Biochemist: The target is a rubredoxin-like domain-containing protein from Flavonifractor sp. An306: MVLVCDHCHFLFSSAAQPEQCPDCGKMAVRAATEEEVREFEQNNQERSPWEIVHVPDFGQAVMNRPDYFTFDLPISAFDLPDDIVMEVSVDYTRSEEQPIYLANVWARVKDSDSKHFLFSPAIPADEDAARCIVEYLNEDDKFKRLMECFALDVARSFE

The starting minibinder is: SRKKYYQQIFKYYYENYPEDFEDVFGEYTLDELKDLSADEQNDLLNDYYKKYSQHRIDAHDALN

Structure prediction before any mutation:
């Protein structure tokens, strides 16, 4: 059954009604109304602890050499320290046969020694390689999913 | 831990993608992979994902 605390308004599910709120400890637990049940179900559908909260609009791409650049990707992940920054690294070449960049995409915790390979997309080429590749990645579902998997790997390393 | 998680990943690929596991890790047994450092395990997984990047997603979905 869905329950709510009248003191802190914590919504939760339990097989039996506890005397004390599991969140705040107050003896203010009651059965949820139909509206509160709908709120509980909506909240559970809308939250993922591993979802990337923001993919920055053309972040701080740093050109370290002609075929290589990095950018930082702010990722909100459940239970990560606030100072963790994910760095994405891209090495690429321009195809001689087609108007594409052949890229290798890596991720790491910024300033760590270990890079993690993500994937090798083929990206439609344009004049600004770093801008073109970042634009592609910001809209690519596979990249977003792989970054979520990487954020989970990072969270596991703290456990 | 990092090593414990990588051991679960190797086992998942051994059991669910045995031909692809053999293609990349064929010179190692699971016990030999277990004895490598976490950095060495990561390097081997990078080699694996250069061929089978979708399997990272598959393993994470299965283990989490």
């Amino acid at each position: 059954m869905v329950l709510v605390c009248d003191h802190c308004h914590f919504l939760f599910s339990s097989a039996a009604q506890p005397e004390q709120c599991p969140d705040c400890g107050k003896m203010a637990v009651r059965a949820a109304t139909e509206e509160e049940v709908r709120e509980f179900e909506q909240n559970n559908q809308e939250r993922s602890p591993w979802e990337i909260v923001h993919v920055p609009d053309f972040g701080q791409a740093v050109m370290n050499r002609p075929d290589y650049f990095t950018f930082d990707l702010p990722i909100s992940a459940f239970d990560l320290p606030d100072d963790i920054v994910m760095e994405v690294s891209v090495d690429y070449t321009r195809s001689e046969e087609q108007p594409i960049y052949l890229a290798n995409v890596w991720a790491r915790v910024k300033d760590s020694d270990s890079k993690h390979f993500l994937f090798s997309p083929a990206i439609p080429a344009d004049e600004d390689a770093a801008r073109c590749i970042v634009e592609y990645l910001n809209e690519d579902d596979k990249f977003k999913r792989l970054m979520e998997c990487f954020a989970l790997d990072v969270a596991r390393s703290f456990e | 831990s990092r090593k414990k998680y990588y051991q679960q990943i190797f086992k998942y690929y051994y059991e669910n993608y045995p031909e692809d596991f053999e293609d990349v890790f064929g010179e190692y047994t699971l016990d030999e992979l277990k004895d490598l450092s976490a950095d060495e395990q990561n390097d081997l997984l990078n080699d694996y994902y250069k061929k089978y990047s979708q399997h990272r997603i598959d393993a994470h979905d299965a283990l989490n």

What is the site like?

Structural biologist: Target strands present Trp106, His116, Phe117 and Phe119, beside loop residues Ser114 and Lys115. A helical face offers nonpolar Leu146, Cys149 and Phe150 among charged Lys142, Arg145, Asp153 and Arg156. The binder engages through helices 1, 4 and 5; every residue numbered below 100 here is the binder's. All structures and binding effects are computed, not measured.

Biochemist: What would you expect p.Tyr5Asn, in helix 1, to do to binding?

Structural biologist: Probably strengthen it, so this candidate becomes the best design so far. Tyrosine and the smaller asparagine both hydrogen-bond to Asp153, so contacts alone don't explain the gain.

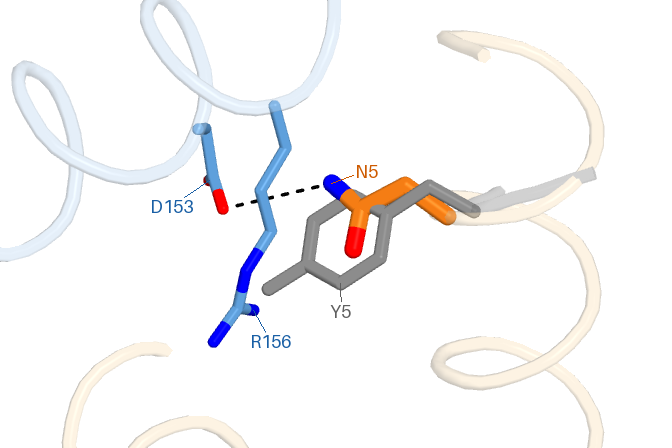
The p.Tyr5Asn swap near Asp153 and Arg156, with the old side chain gray, the new one orange and target residues blue. These views use one predicted model apiece and draw its polar contacts as dashes; the description keeps to bonds found in a majority of the models.

Biochemist: Building on that, would it bind better or worse after p.Ser53Pro, in helix 5?

Structural biologist: Far worse, by prediction. Serine packs against Phe119 and hydrogen-bonds to Lys142. Proline, which lacks a hydroxyl and can strain helices, only grazes Leu118 and Leu146. A new Gln8 hydrogen bond to Arg156 doesn't compensate.

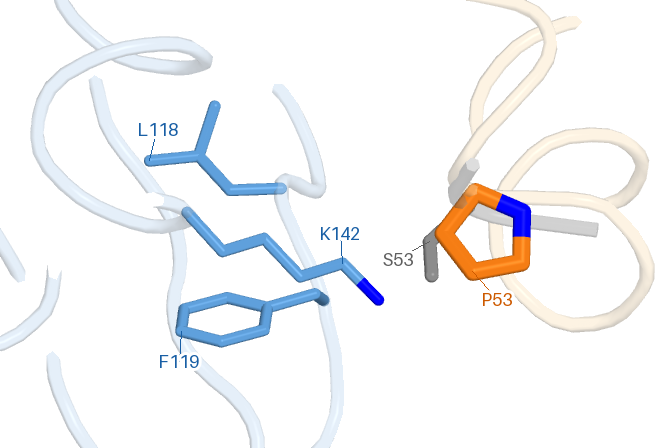
The p.Ser53Pro swap near Leu118, Phe119 and Lys142.

Biochemist: Does the p.Tyr49Phe variant, in helix 4, hold on as well?

Structural biologist: No, it is predicted to hold far less well. Tyrosine rests against Phe117, while the variant has no reliable placement. Only a hydroxyl goes, and the contacts don't reveal why that matters.

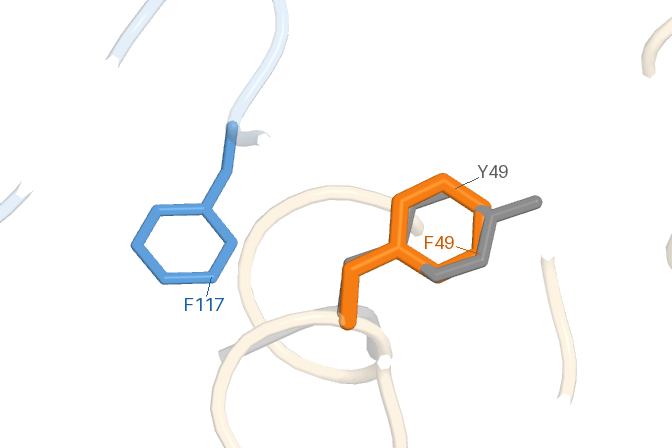
The p.Tyr49Phe swap beside Phe117.

Biochemist: Would p.Ser53Asn/p.His60Leu, both in helix 5, hurt binding?

Structural biologist: Yes, it's predicted to hurt badly. Ser53 meets Phe119 and Lys142, and His60 lies against Cys149 and Leu152. With both replaced, the docking is uncertain, and neither swap can be singled out.

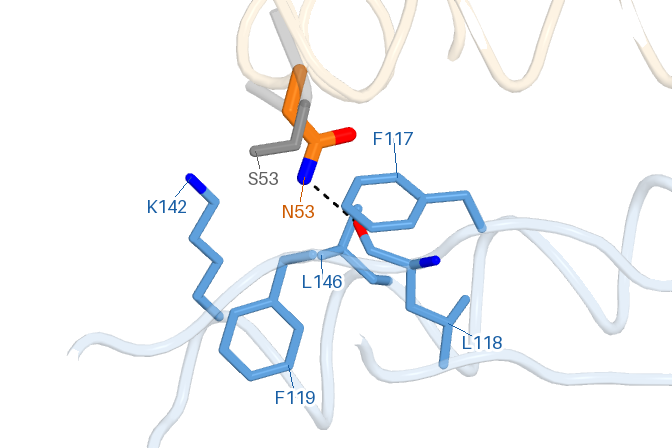
The p.Ser53Asn swap near Phe119, Lys142 and Leu146.

Biochemist: Does p.Ile57Trp, also in helix 5, give a tighter hold?

Structural biologist: Seemingly not; the modelled grip loosens greatly, with no convincing bound arrangement. Isoleucine nestles against Arg145 and Leu146, where an indole ring may be too bulky.

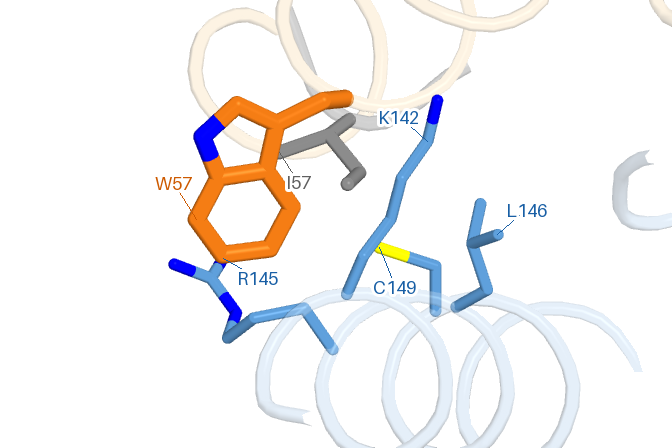
The p.Ile57Trp variant laid onto the earlier pose, near Arg145, Leu146 and Cys149.

Biochemist: Will the target be bound less tightly after p.Asn5Val/p.Ile57Leu?

Structural biologist: Yes, far less tightly in the prediction, and no dependable complex emerges. Valine cannot make Asn5's hydrogen bond to Asp153, and leucine reshapes the side chain facing Arg145 and Leu146. Either could be responsible.

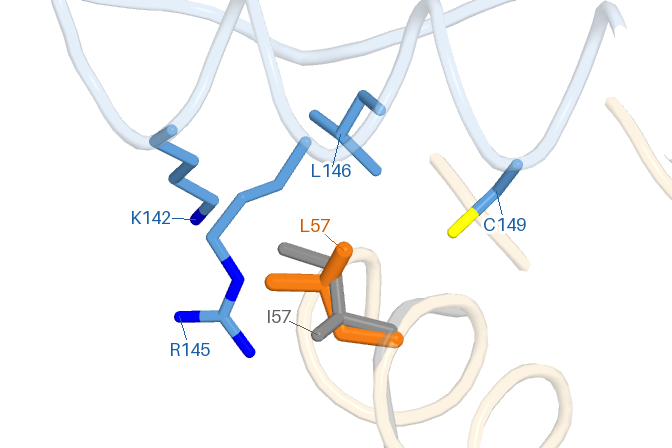
The p.Ile57Leu swap near Arg145, Leu146 and Cys149.

Biochemist: What do you expect from p.Lys50Met/p.Asp61Trp, in helices 4 and 5?

Structural biologist: Probably much weaker binding. Lys50 lies across Trp106 and Phe117, and Asp61 forms a salt bridge with Arg145. The variant cannot be placed confidently. Losing that bridge is a plausible cause, though the swaps aren't separated.

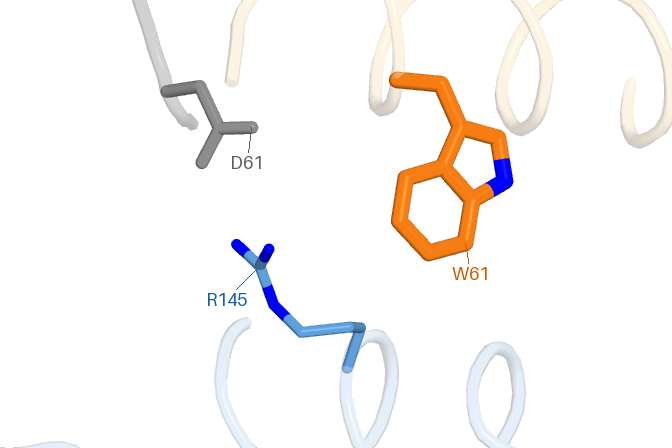
The p.Asp61Trp swap laid onto the earlier pose, beside Arg145.

Biochemist: Better or worse after p.Asn42Thr/p.Gln54Glu, in those same helices?

Structural biologist: Better, by prediction, and both swaps carry forward. Thr42 still packs against His116 but gives up asparagine's hydrogen bonds to it and the Lys115 backbone. Gln54 only brushes Lys142, whereas Glu54 packs against it and forms a salt bridge. Ile57 also reaches Cys149. The charge pairing looks helpful, but neither swap appears alone.

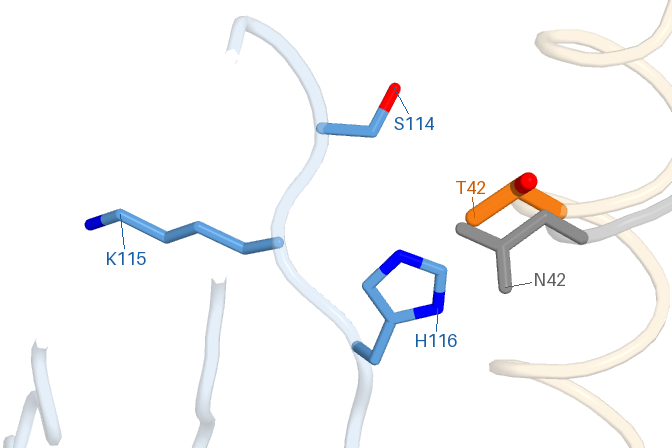
The p.Asn42Thr swap near Ser114, Lys115 and His116.

Biochemist: Does p.Arg2Asn/p.Tyr6His, in helix 1, hold on as well as that design?

Structural biologist: Yes, about as well in the model, so the best design so far stands. Arg2 skims Ser114 and Ser157, and Tyr6 skims His116. Asn2 skims only Ser157, and His6 has no lasting contact. There seems little to lose here.

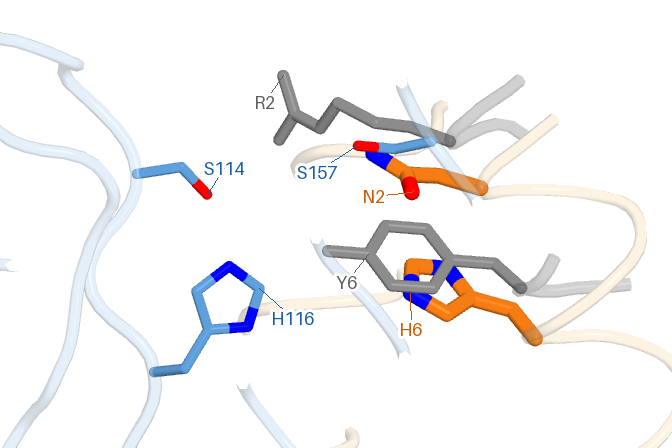
The p.Arg2Asn/p.Tyr6His swaps near Ser114, His116 and Ser157.

Biochemist: Would p.Asn46Thr, in helix 4, hurt?

Structural biologist: Yes, severely, the prediction says. Asparagine hydrogen-bonds to the backbone of Lys115 and Phe117 while packing against Trp106, His116 and Phe117. Threonine keeps only the Trp106 and Phe117 packing, and Ile57 loses Cys149. An amide can both donate and accept hydrogen bonds along a strand edge; threonine is probably too short.

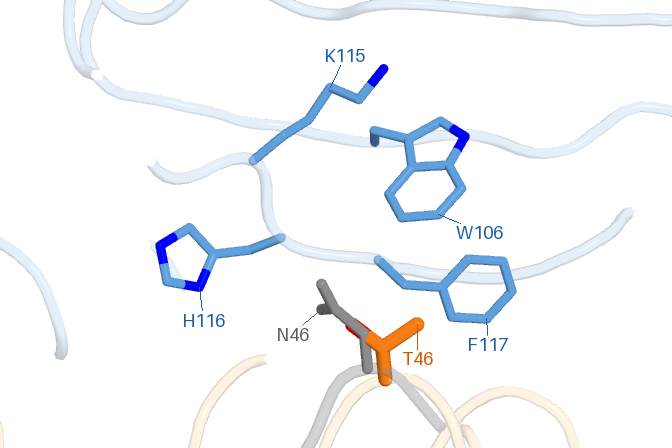
The p.Asn46Thr swap near Trp106, Lys115, His116 and Phe117.

Biochemist: Does p.Asn46Lys hold on more tightly?

Structural biologist: Seemingly not; the computed grip is far looser and the placement unreliable. Lysine has reach but cannot accept a hydrogen bond, suggesting that the backbone pairing needs the amide.

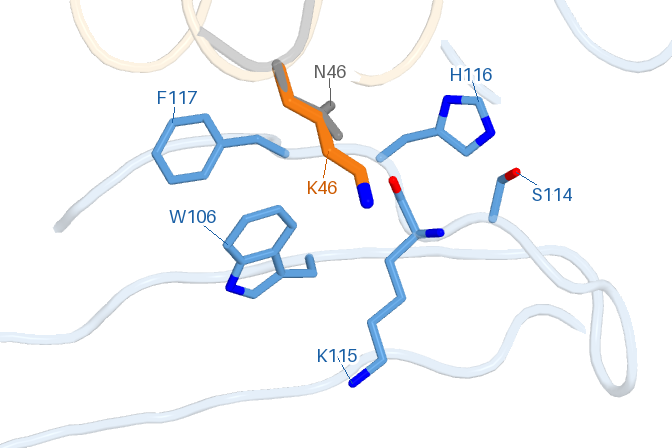
The p.Asn46Lys variant laid onto the earlier pose, near Lys115, His116 and Phe117.

Biochemist: Will the target be bound less tightly after p.Tyr49Trp?

Structural biologist: No, more tightly by prediction, making this the best design so far. Tyr49 by now only grazes Phe117, while Trp49 packs against His116, perhaps thanks to its broader ring. Tyr6 now packs against and hydrogen-bonds to His116, and Arg2 bonds to Ser114. Meanwhile Asp39 loses its bond to Ser114, Arg56 its bond to the Phe117 backbone, and Ser53 its Phe119 packing, so the gain may reflect a wider resettling.

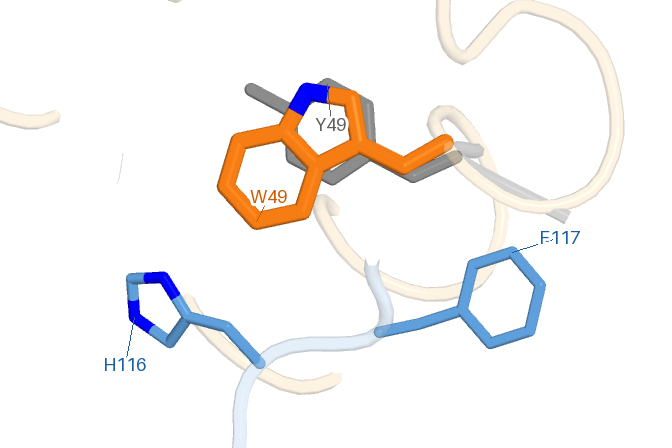
The p.Tyr49Trp swap near His116 and Phe117.

Biochemist: What would you expect from p.Ser53Pro in this background?

Structural biologist: Probably much weaker binding again. Serine's hydrogen bond to Lys142 gives way to glancing contacts with Leu118, Lys142 and Leu146, and Glu54 stops packing against Lys142. Both proline candidates lose that bond, suggesting it matters.

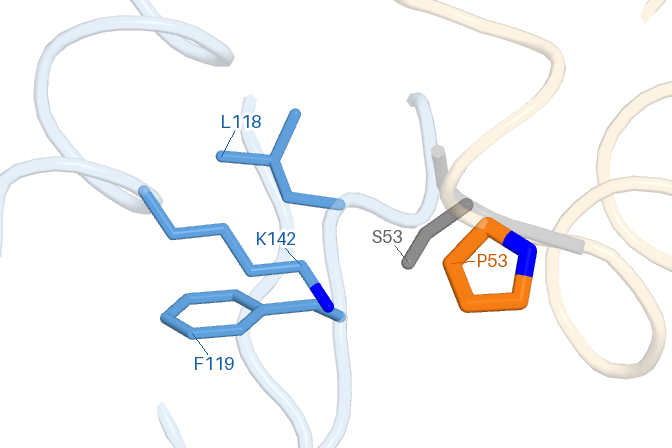
The p.Ser53Pro swap in the Trp49 design, near Leu118, Phe119 and Lys142.

Biochemist: Better or worse after p.Asn46Tyr?

Structural biologist: Far worse, the model suggests, with no trustworthy pose. A bulky ring presumably cannot reproduce asparagine's bonds to the Lys115 and Phe117 backbone.

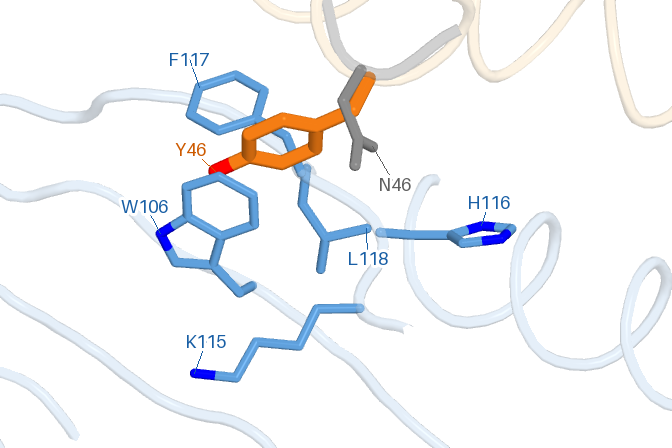
The p.Asn46Tyr variant laid onto the earlier pose, near Trp106, Lys115 and Phe117.

Biochemist: Does p.Ser1Ala, at the binder's N-terminus, hold on as well?

Structural biologist: No, far less well by prediction. Ser1 makes a backbone-to-backbone hydrogen bond with Glu159. Ala1 has no persistent contact, and Arg2 loses its bond to Ser114. Alanine has the same backbone, so the cause is unclear.

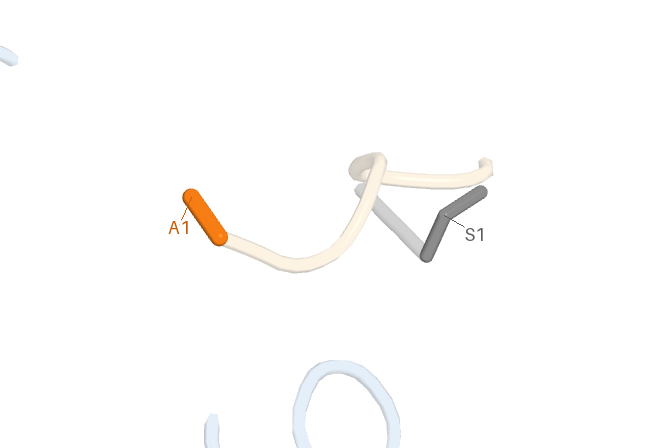
The p.Ser1Ala swap with the old binder laid onto the new pose and no target residue close enough to draw.

Biochemist: Would p.Asn5Val/p.Ile9Val, in helix 1, hurt?

Structural biologist: Yes, it's predicted to hurt greatly. Asn5 now hydrogen-bonds to both Asp153 and Arg156, whereas valine merely packs against them. Position 9 loses its faint touch on Asp153, Glu54 its Lys142 packing, and Arg56 its Cys149 packing. I suspect the missing hydrogen bonds, though two swaps share the result.

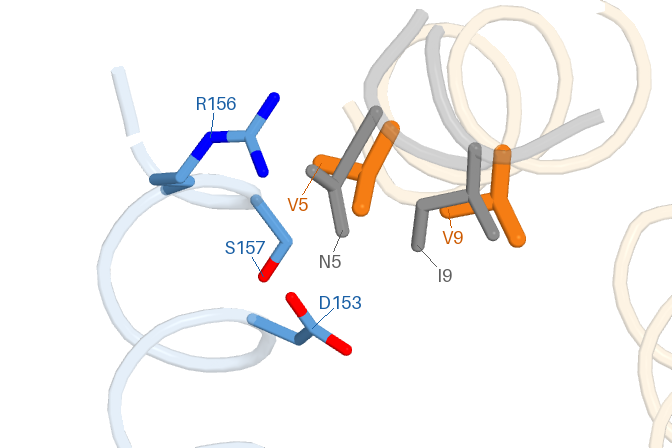
The p.Asn5Val/p.Ile9Val swaps near Asp153, Arg156 and Ser157.

Biochemist: Does p.Arg56Glu, in helix 5, tighten the hold?

Structural biologist: Seemingly not; the modelled grip loosens sharply and the docking becomes uncertain. Arginine packs against His116, Leu146, Cys149 and Phe150, hydrogen-bonds to His116 and forms a salt bridge with Asp153. Glutamate is shorter and would likely repel Asp153.

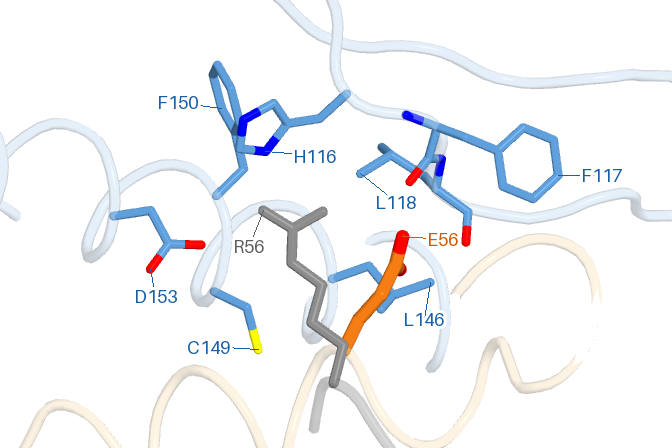
The p.Arg56Glu variant laid onto the earlier pose, near His116, Phe150 and Asp153.

Biochemist: Will the target be bound less tightly after p.Asn5Lys?

Structural biologist: Yes, far less tightly by prediction, with no settled placement. Asparagine's neutral amide bonds to both Asp153 and Arg156. Lysine might suit the aspartate but would probably repel the arginine.

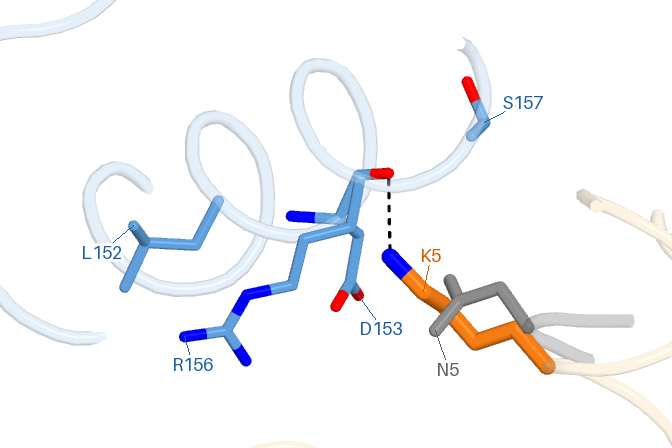
The p.Asn5Lys swap near Asp153 and Arg156.

Biochemist: Which design comes out best overall?

Structural biologist: The one carrying p.Tyr5Asn/p.Asn42Thr/p.Tyr49Trp/p.Gln54Glu. It has a confidently modelled interface and is predicted to bind far better than the start: SRKKNYQQIFKYYYENYPEDFEDVFGEYTLDELKDLSADEQTDLLNDYWKKYSEHRIDAHDALN

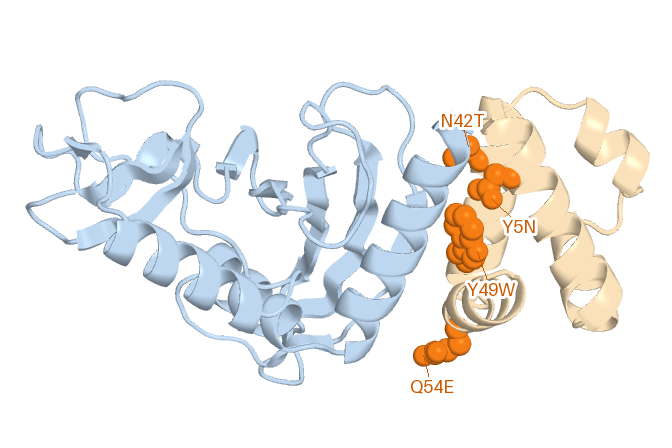
The final complex, with the target pale blue, the binder pale orange and side chains that differ from the start as orange spheres.

Biochemist: So what does this target want from a binder?

Structural biologist: The predictions favor small amides at two positions: Asn46 for the backbone of Lys115 and Phe117, and Asn5 for Asp153 and Arg156. They favor a broad ring, Trp49, against His116, and a long cation, Arg56, crossing the nonpolar patch to Asp153. Ser53 supplies a hydroxyl to Lys142, and Ile57 compact packing against Arg145 and Leu146. Acidic Glu54 and Asp61 pair with Lys142 and Arg145, while Lys50 and His60 add packing, though these four are only changed alongside other swaps.

The predictions argue against threonine, lysine or tyrosine at 46, phenylalanine at 49, proline at 53, an acid at 56, tryptophan at 57, and lysine or probably valine at 5. They also favor keeping Ser1, for reasons the contacts leave open.